Editing a minibinder against a DUF2007 domain-containing protein

Target, a DUF2007 domain-containing protein from Gammaproteobacteria: MKLVYTHESKILVDSVRLLLEENGISTTLRNEFSSSAVGELSPIDTWPEVWVDEHSYLRATKVIDAMNSQIEERAWRCSGCGEENEATFEICWNCLKERVE

Starting binder, 80 residues: SPPAEAIAILERIKLVYLNLPDKKIIAALDEIEKDVSDDNKKLKKFIKELKRSIKKNGGKVSKFSHLRAIARYMKSLQNQ

Here is the predicted structure of the unmutated complex.
């Protein structure tokens, strides 16, 4: 098995696992409880991790790379608060200011 | 408190996205929205934006994009 994704946010790790499984790639989650530690910074080796079988590794990395490329190219930054917003949003998640176009 | 409520509601919304097919997400968000107090206007508008984005996209849900936005919102509340 090989590691394909890890992040401090369990939400993002779970979302990558969902993406891979929707693309027919079986996943194993490791360290899924590390983000529940009380108020302390977790070392990177305790972050939740998504693992795949070695035969799925290249396909999994391509799916993840395609996702990241689409998100990063289409994201916008709020002119009012500076927060990053997903391309499909017309208002800022943080300050509710409308997208400036 | 409004921040504590927002965290709990965002966690419920996360589970909706992770566990339901696209066609059921708007209805689930409608039900969750009913539980949001009037004091939490920002959260209400956020939920409305999630629904608007799905409807504009023909009912197809950009789950990654929405989950990333949920994660940013939750992190901002935990850092207050």
């Amino acid at each position: 098995m090989k590691l394909v994704y890890t992040h401090e946010s369990k939400i993002l790790v779970d979302s990558v696992r969902l993406l891979l499984e929707e693309n027919g790639i079986s996943t194993t989650l490791r360290n899924e409880f590390s983000s529940s530690a009380v108020g302390e910074l977790s070392p990177i080796d305790t972050w939740p991790e998504v693992w795949v079988d070695e035969h799925s590794y290249l396909r999994a990395t391509k799916v993840i790379d395609a996702m990241n490329s689409q998100i990063e190219e289409r994201a916008w930054r709020c002119s009012g608060c500076g927060e990053e917003n997903e391309a499909t949003f017309e208002i800022c998640w943080n300050c509710l200011k409308e997208r400036v176009e | 408190s409004p921040p504590a409520e927002a965290i709990a509601i965002l966690e419920r919304i996360k589970l909706v996205y992770l566990n339901l097919p696209d066609k059921k997400i708007i209805a689930a968000l409608d039900e969750i929205e009913k539980d949001v107090s009037d004091d939490n206007k920002k959260l209400k508008k956020f939920i409305k934006e999630l629904k608007r984005s799905i409807k504009k996209n023909g009912g197809k849900v950009s789950k990654f994009s929405h989950l990333r936005a949920i994660a940013r919102y939750m992190k901002s509340l935990q850092n207050q």

The site had a helical part, including target Ile11, Leu12, Asp14 and Met67, and a strand-and-loop part, where acidic Glu84, Glu86 and Glu90 lay among aromatic Phe89 and Trp93. Binder helix 1 met the first part, helix 3 met the second, and helix 4 spanned both. All structures and effects on binding here were computed, not measured. Each variant was made from the best design so far, called the incumbent, and compared with it.

S65D/R72K was predicted to make the binder hold the target no differently. Binder Lys72 kept the arginine's salt bridges to target Glu84 and Glu86 and its contact with Trp93. Binder Asp65 replaced the serine's hydrogen bond to Glu86 with a close approach of like charges, but bonded to target Thr88, which may have compensated. The starting design remained the incumbent.

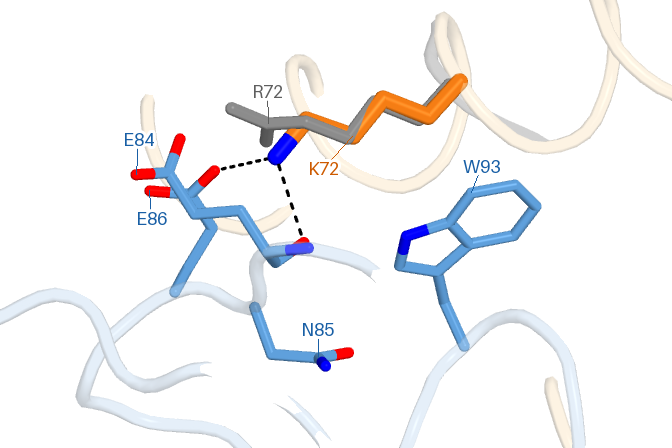
R72K, with the old side chain in gray, the new one in orange, and target Glu84, Asn85, Glu86 and Trp93 in blue. These views use one predicted model apiece and draw its polar contacts as dashes; the discussion ignores those that don't recur across predictions.

In silico, K14Y/K60V raised affinity greatly. In binder helix 1, Lys14 had only rested against target Ile11. Tyrosine lay against both Ile11 and Asp14 and hydrogen-bonded to target Lys10 and Asp14, as a ring tipped with a hydroxyl can where a hydrophobic residue has charged neighbors. Binder position 60, in a loop, made no lasting target contact before or after. Both edits were carried forward.

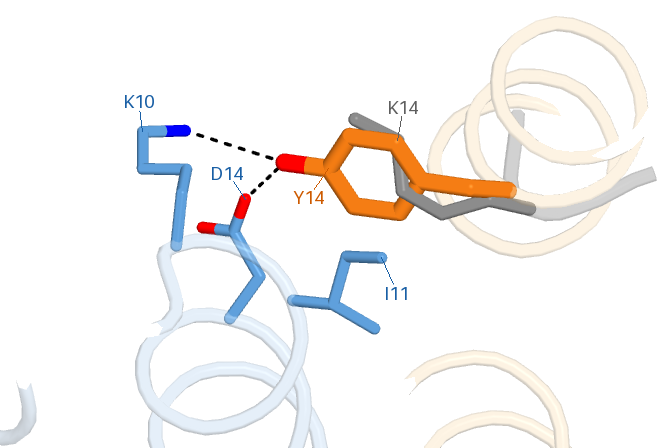
K14Y beside target Lys10, Ile11 and Asp14.

For predicted binding, Y14K was very harmful. The restored lysine still touched target Ile11, but lost both hydrogen bonds and brought its positive charge near target Lys10. Because binder Val60 stayed in place, this reversal pointed to Tyr14 as the source of the preceding gain, and the tyrosine was kept.

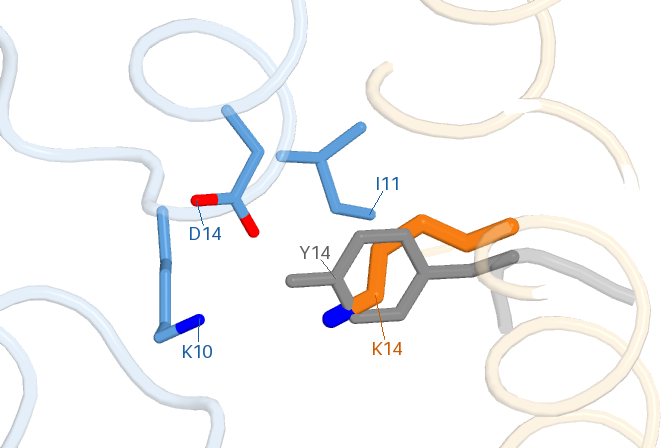
Y14K beside target Lys10, Ile11 and Asp14.

The E49D/K63E variant showed much poorer modelled binding. In helix 3, binder Asp49 kept the glutamate's contacts with target Phe89, Glu90 and Ile91 and added a hydrogen bond to the Ile91 backbone, although binder Phe46 came off Phe89. In helix 4, Lys63 had only grazed target Leu18 and Glu22, whereas Glu63 leaned on that leucine and put its charge near Glu22. Repulsion was a plausible cause, but neither edit was tested alone, and both were dropped.

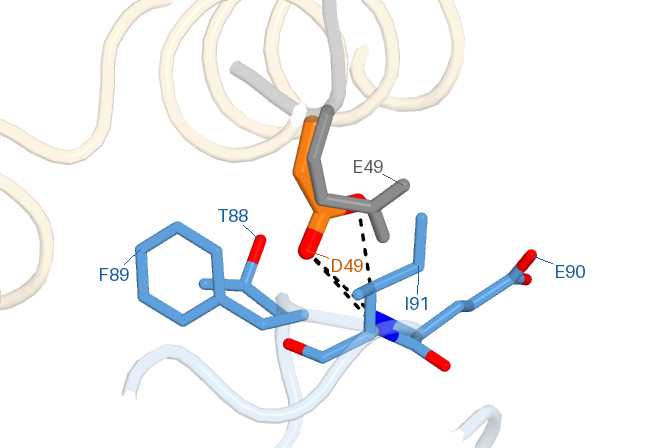
E49D with target Thr88, Phe89, Glu90 and Ile91.

In the K63H variant, predicted recognition of the target was far poorer. Like the lysine, histidine merely brushed target Leu18 and Glu22, and elsewhere binder Phe64 lost touch with target Leu19. These small changes did not explain so large a drop. Lys63 stayed.

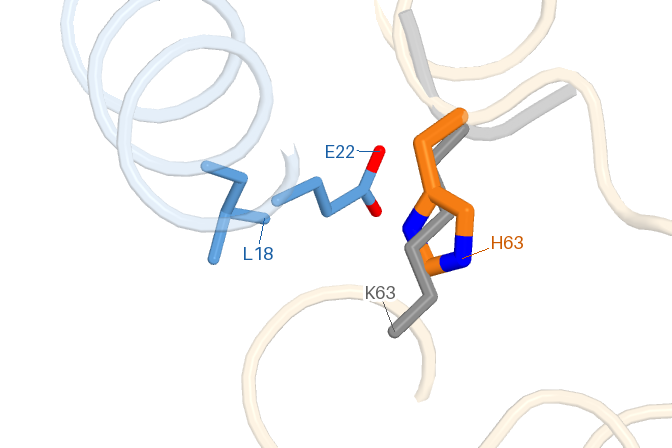
K63H near target Leu18 and Glu22.

S65D/R72L was predicted to make the design bind worse. Binder Leu72 still met target Trp93 but could not form the salt bridges to Glu84 and Glu86, while binder Asp65 again faced Glu86, now without the bond to Thr88. S65D had been tolerated alongside Lys72 in the starting design, so the missing positive charge was the likelier cause. The pair was discarded.

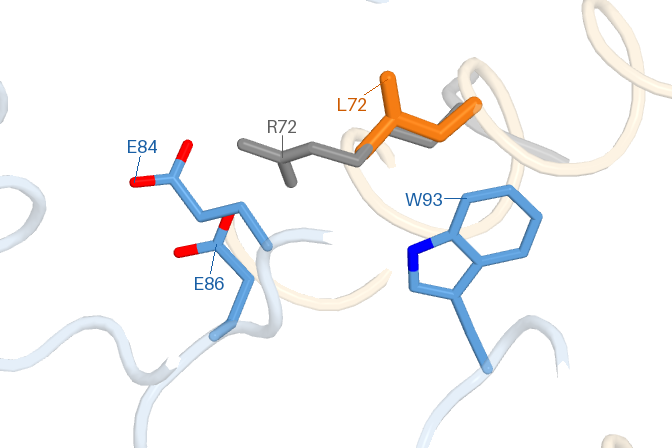
R72L with target Glu84, Glu86 and Trp93.

In silico, Y14L lowered affinity sharply. Leucine preserved the contact with target Ile11 but gave up the packing against Asp14 and the hydrogen bonds to Lys10 and Asp14. Hydrophobic contact with Ile11 was apparently not enough, and the incumbent kept its tyrosine.

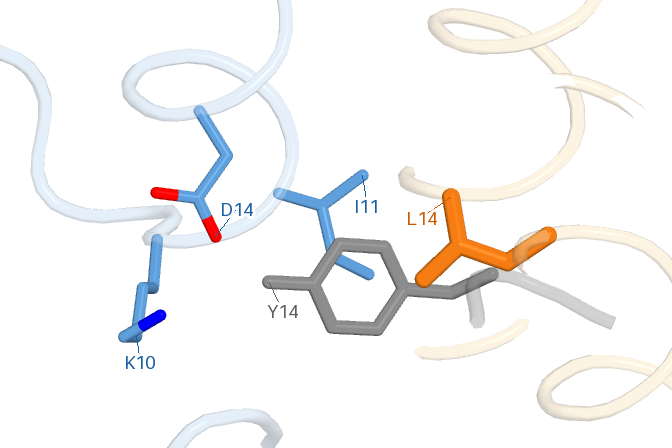
Y14L beside target Lys10, Ile11 and Asp14.

For computed binding, F64Y was beneficial. The phenylalanine in binder helix 4 had nestled among target Ser15, Val16, Leu19, Met67 and Ile71. Tyrosine kept all of these contacts and added a hydrogen bond to target Asn68, probably helping by reaching a polar partner without disturbing the ring's seat. This variant became the incumbent.

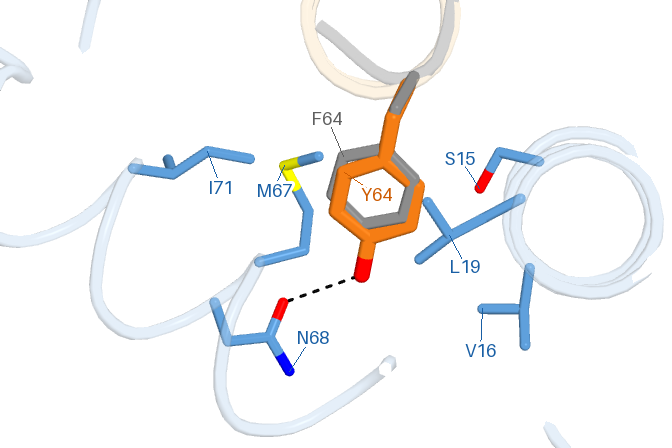
F64Y among target Ser15, Val16, Leu19, Met67, Asn68 and Ile71.

The A69M variant showed better predicted binding. Binder Ala69, also in helix 4, had reached only target Phe89. The longer, flexible methionine touched Asn85, Glu86 and Trp93 as well, which suggested that it filled spare room beside the target's aromatic rings. The edit was carried forward.

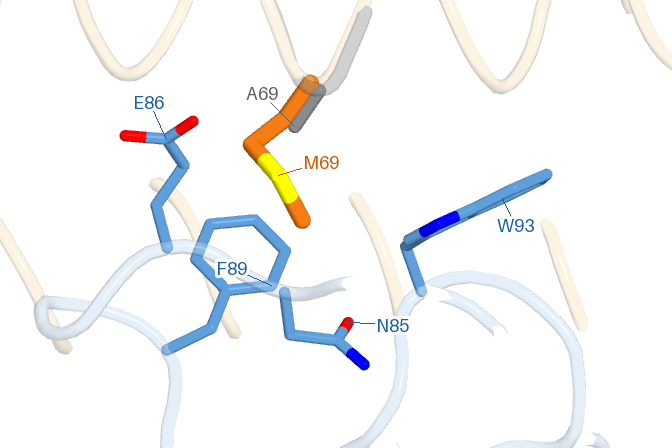
A69M with target Asn85, Glu86, Phe89 and Trp93.

When Y14K was tried on this new incumbent, modelled recognition was far poorer. Lysine again retained only the contact with target Ile11. Hydrogen bonds from binder Tyr64 to target Asn68 and from binder Ser65 to target Glu86 also disappeared. The gains in helix 4 had evidently not made Tyr14 dispensable, and it stayed.

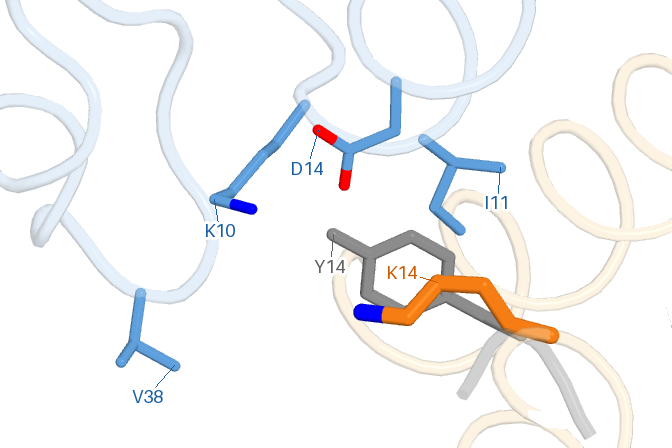
Y14K with target Lys10, Ile11, Asp14 and Val38.

A71M was predicted to make the design bind much worse. Binder Ala71 already sat against target Ile11 and Leu12, and methionine found no new partner. Meanwhile binder Tyr64 lost its contact with Val16 and its bond to Asn68, and Ser65 lost its bond to Glu86. Extra bulk in a snug spot may have displaced helix 4, and the alanine was retained.

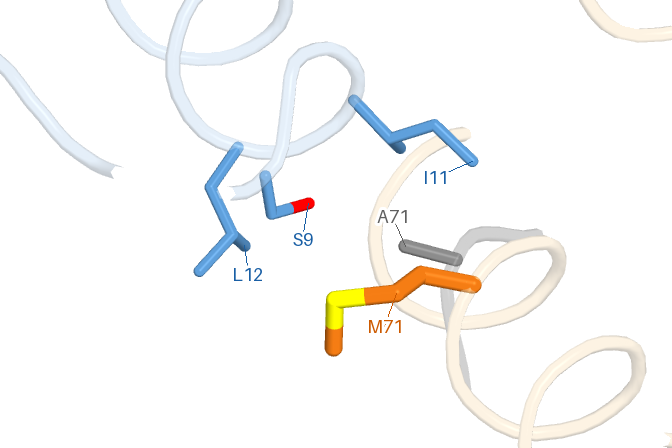
A71M beside target Ser9, Ile11 and Leu12.

In silico, R68W lowered affinity. Binder Arg68, in helix 4, had linked both parts of the site, lying against target Leu12 and Ile71 while forming a salt bridge with Glu86. Tryptophan touched target Ile71, Ala75 and Glu84 through Glu86, but left Leu12. Glu86 also lost its salt bridges to binder positions 68 and 72 and its hydrogen bond to Ser65. Broader packing and new polar contacts elsewhere seemed not to repay those losses, and the edit was dropped.

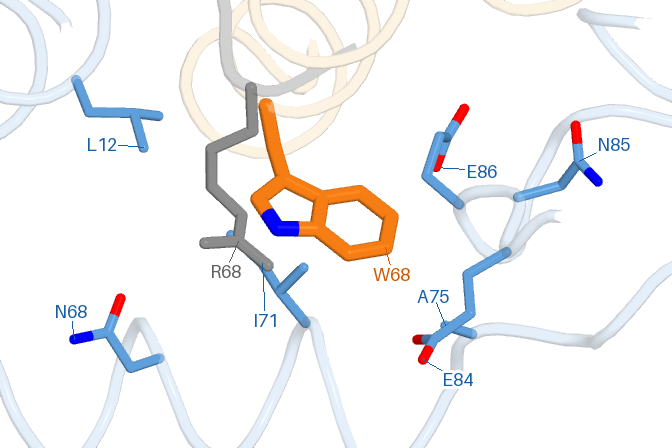
R68W with target Leu12, Ile71, Ala75, Glu84, Asn85 and Glu86.

For predicted binding, R72T was very harmful. Threonine still touched target Trp93 but lost the arginine's salt bridge to Glu86 and its hydrogen bond to the Glu84 backbone. Helix 3 contacts changed too, with binder Phe46 leaving target Phe89 and Trp93 for Leu96. Together with the lysine and leucine variants, this suggested that position 72 needed a long, positive side chain. Arg72 stayed.

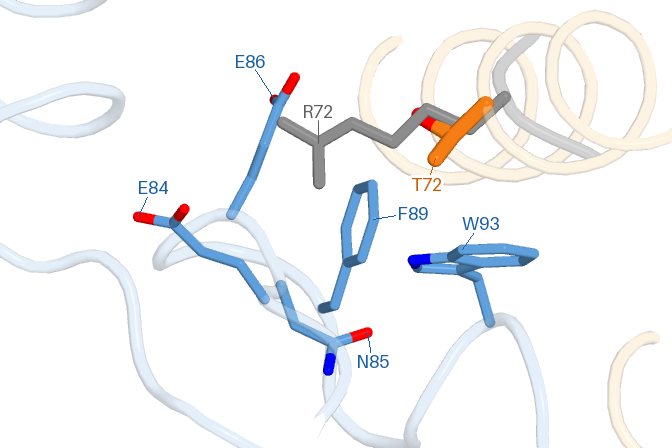
R72T with target Glu84, Asn85, Glu86, Phe89 and Trp93.

The L67D/A71K variant showed far poorer computed binding. Binder Leu67 had covered target Ile11 and Ser15, and Ala71 had covered Ile11 and Leu12. Now Asp67 lay against Ile11 and Leu12 and bonded to target Ser9, which Lys71 scarcely reached. The binder shifted, and its Tyr14 and Leu18 both left target Asp14. Charges probably suited this hydrophobic patch badly, though the two effects could not be separated. Neither edit was kept.

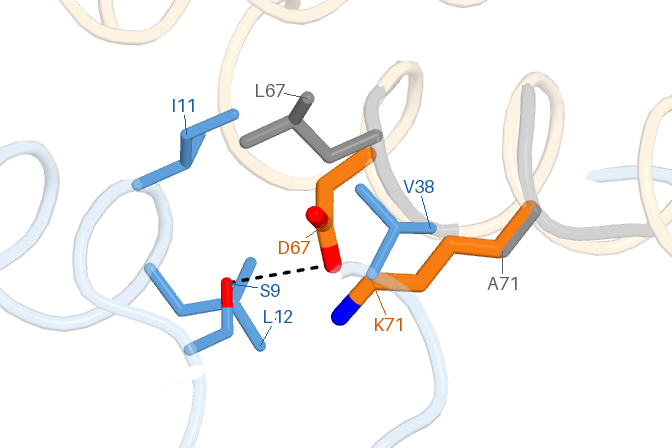
L67D/A71K, with the old binder laid onto the new pose, near target Ser9, Ile11, Leu12 and Val38.

In the R68K/M69A variant, predicted recognition was much poorer. Binder Lys68 kept only target Leu12, losing Ile71 and the Glu86 salt bridge despite its positive charge, while binder Ala69 fell back to touching Phe89 alone. Undoing the methionine presumably accounted for some of the loss, but the lysine's share was not isolated. The incumbent stood.

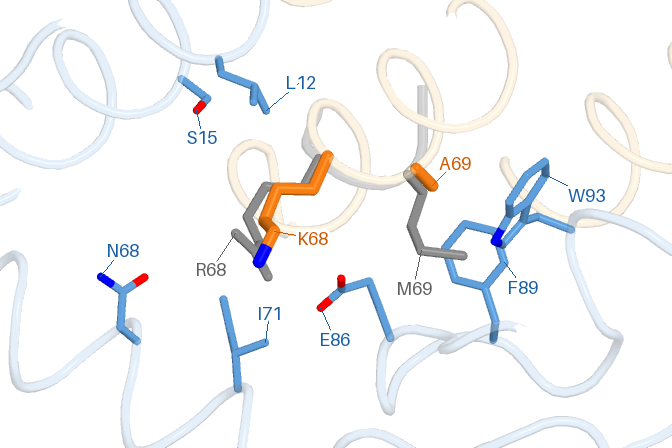
R68K/M69A with target Leu12, Ile71, Glu86, Phe89 and Trp93.

Q78L was predicted to leave binding about the same. Binder Gln78, near the end of helix 4, had no stable target contact, and leucine only skimmed target Val38, Gly39 and Glu40. The position seemed too peripheral for this swap to matter, and the edit was not adopted.

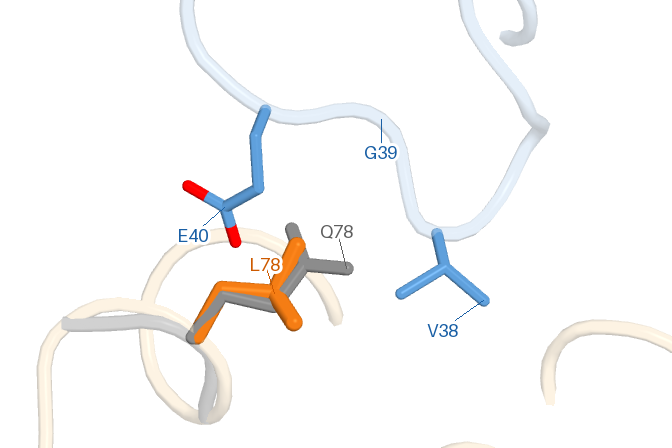
Q78L near target Val38, Gly39 and Glu40.

The best design overall carried K14Y/K60V/F64Y/A69M and was predicted to bind far better than the start, with a confidently modelled interface: SPPAEAIAILERIYLVYLNLPDKKIIAALDEIEKDVSDDNKKLKKFIKELKRSIKKNGGVVSKYSHLRMIARYMKSLQNQ

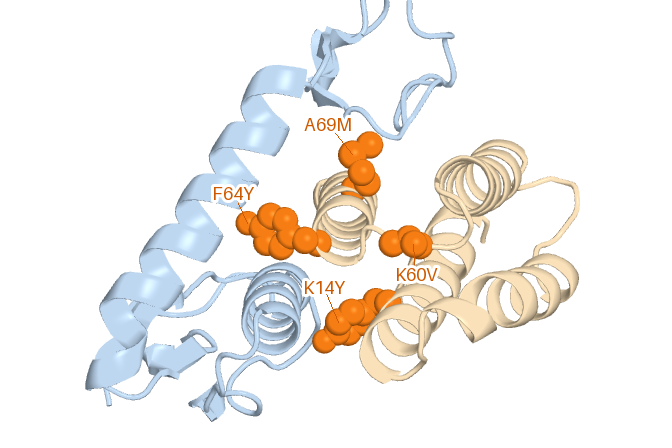
The final complex, with the target in pale blue, the binder in pale orange, and side chains that differ from the start as orange spheres.

On the helical part of this target, the predictions favored side chains that both packed and hydrogen-bonded: binder Tyr14 against target Lys10, Ile11 and Asp14, and binder Tyr64 in the largely hydrophobic patch beside target Asn68. On the strand-and-loop part, they favored binder Met69 against target Phe89 and Trp93, with long positive side chains at binder positions 68 and 72 facing target Glu86. Arginine served at both, and lysine appeared tolerable at 72. In helix 3, binder Phe46 and Glu49 rested on the same aromatic region, though neither was edited alone.

The predictions disfavored lysine or leucine at binder position 14, bulk in place of Ala71, charges at 67 and 71 together over target Ile11 and Leu12, and loss of the salt bridges to Glu86. They also favored leaving binder Lys63 alone, even though it made little contact with the target.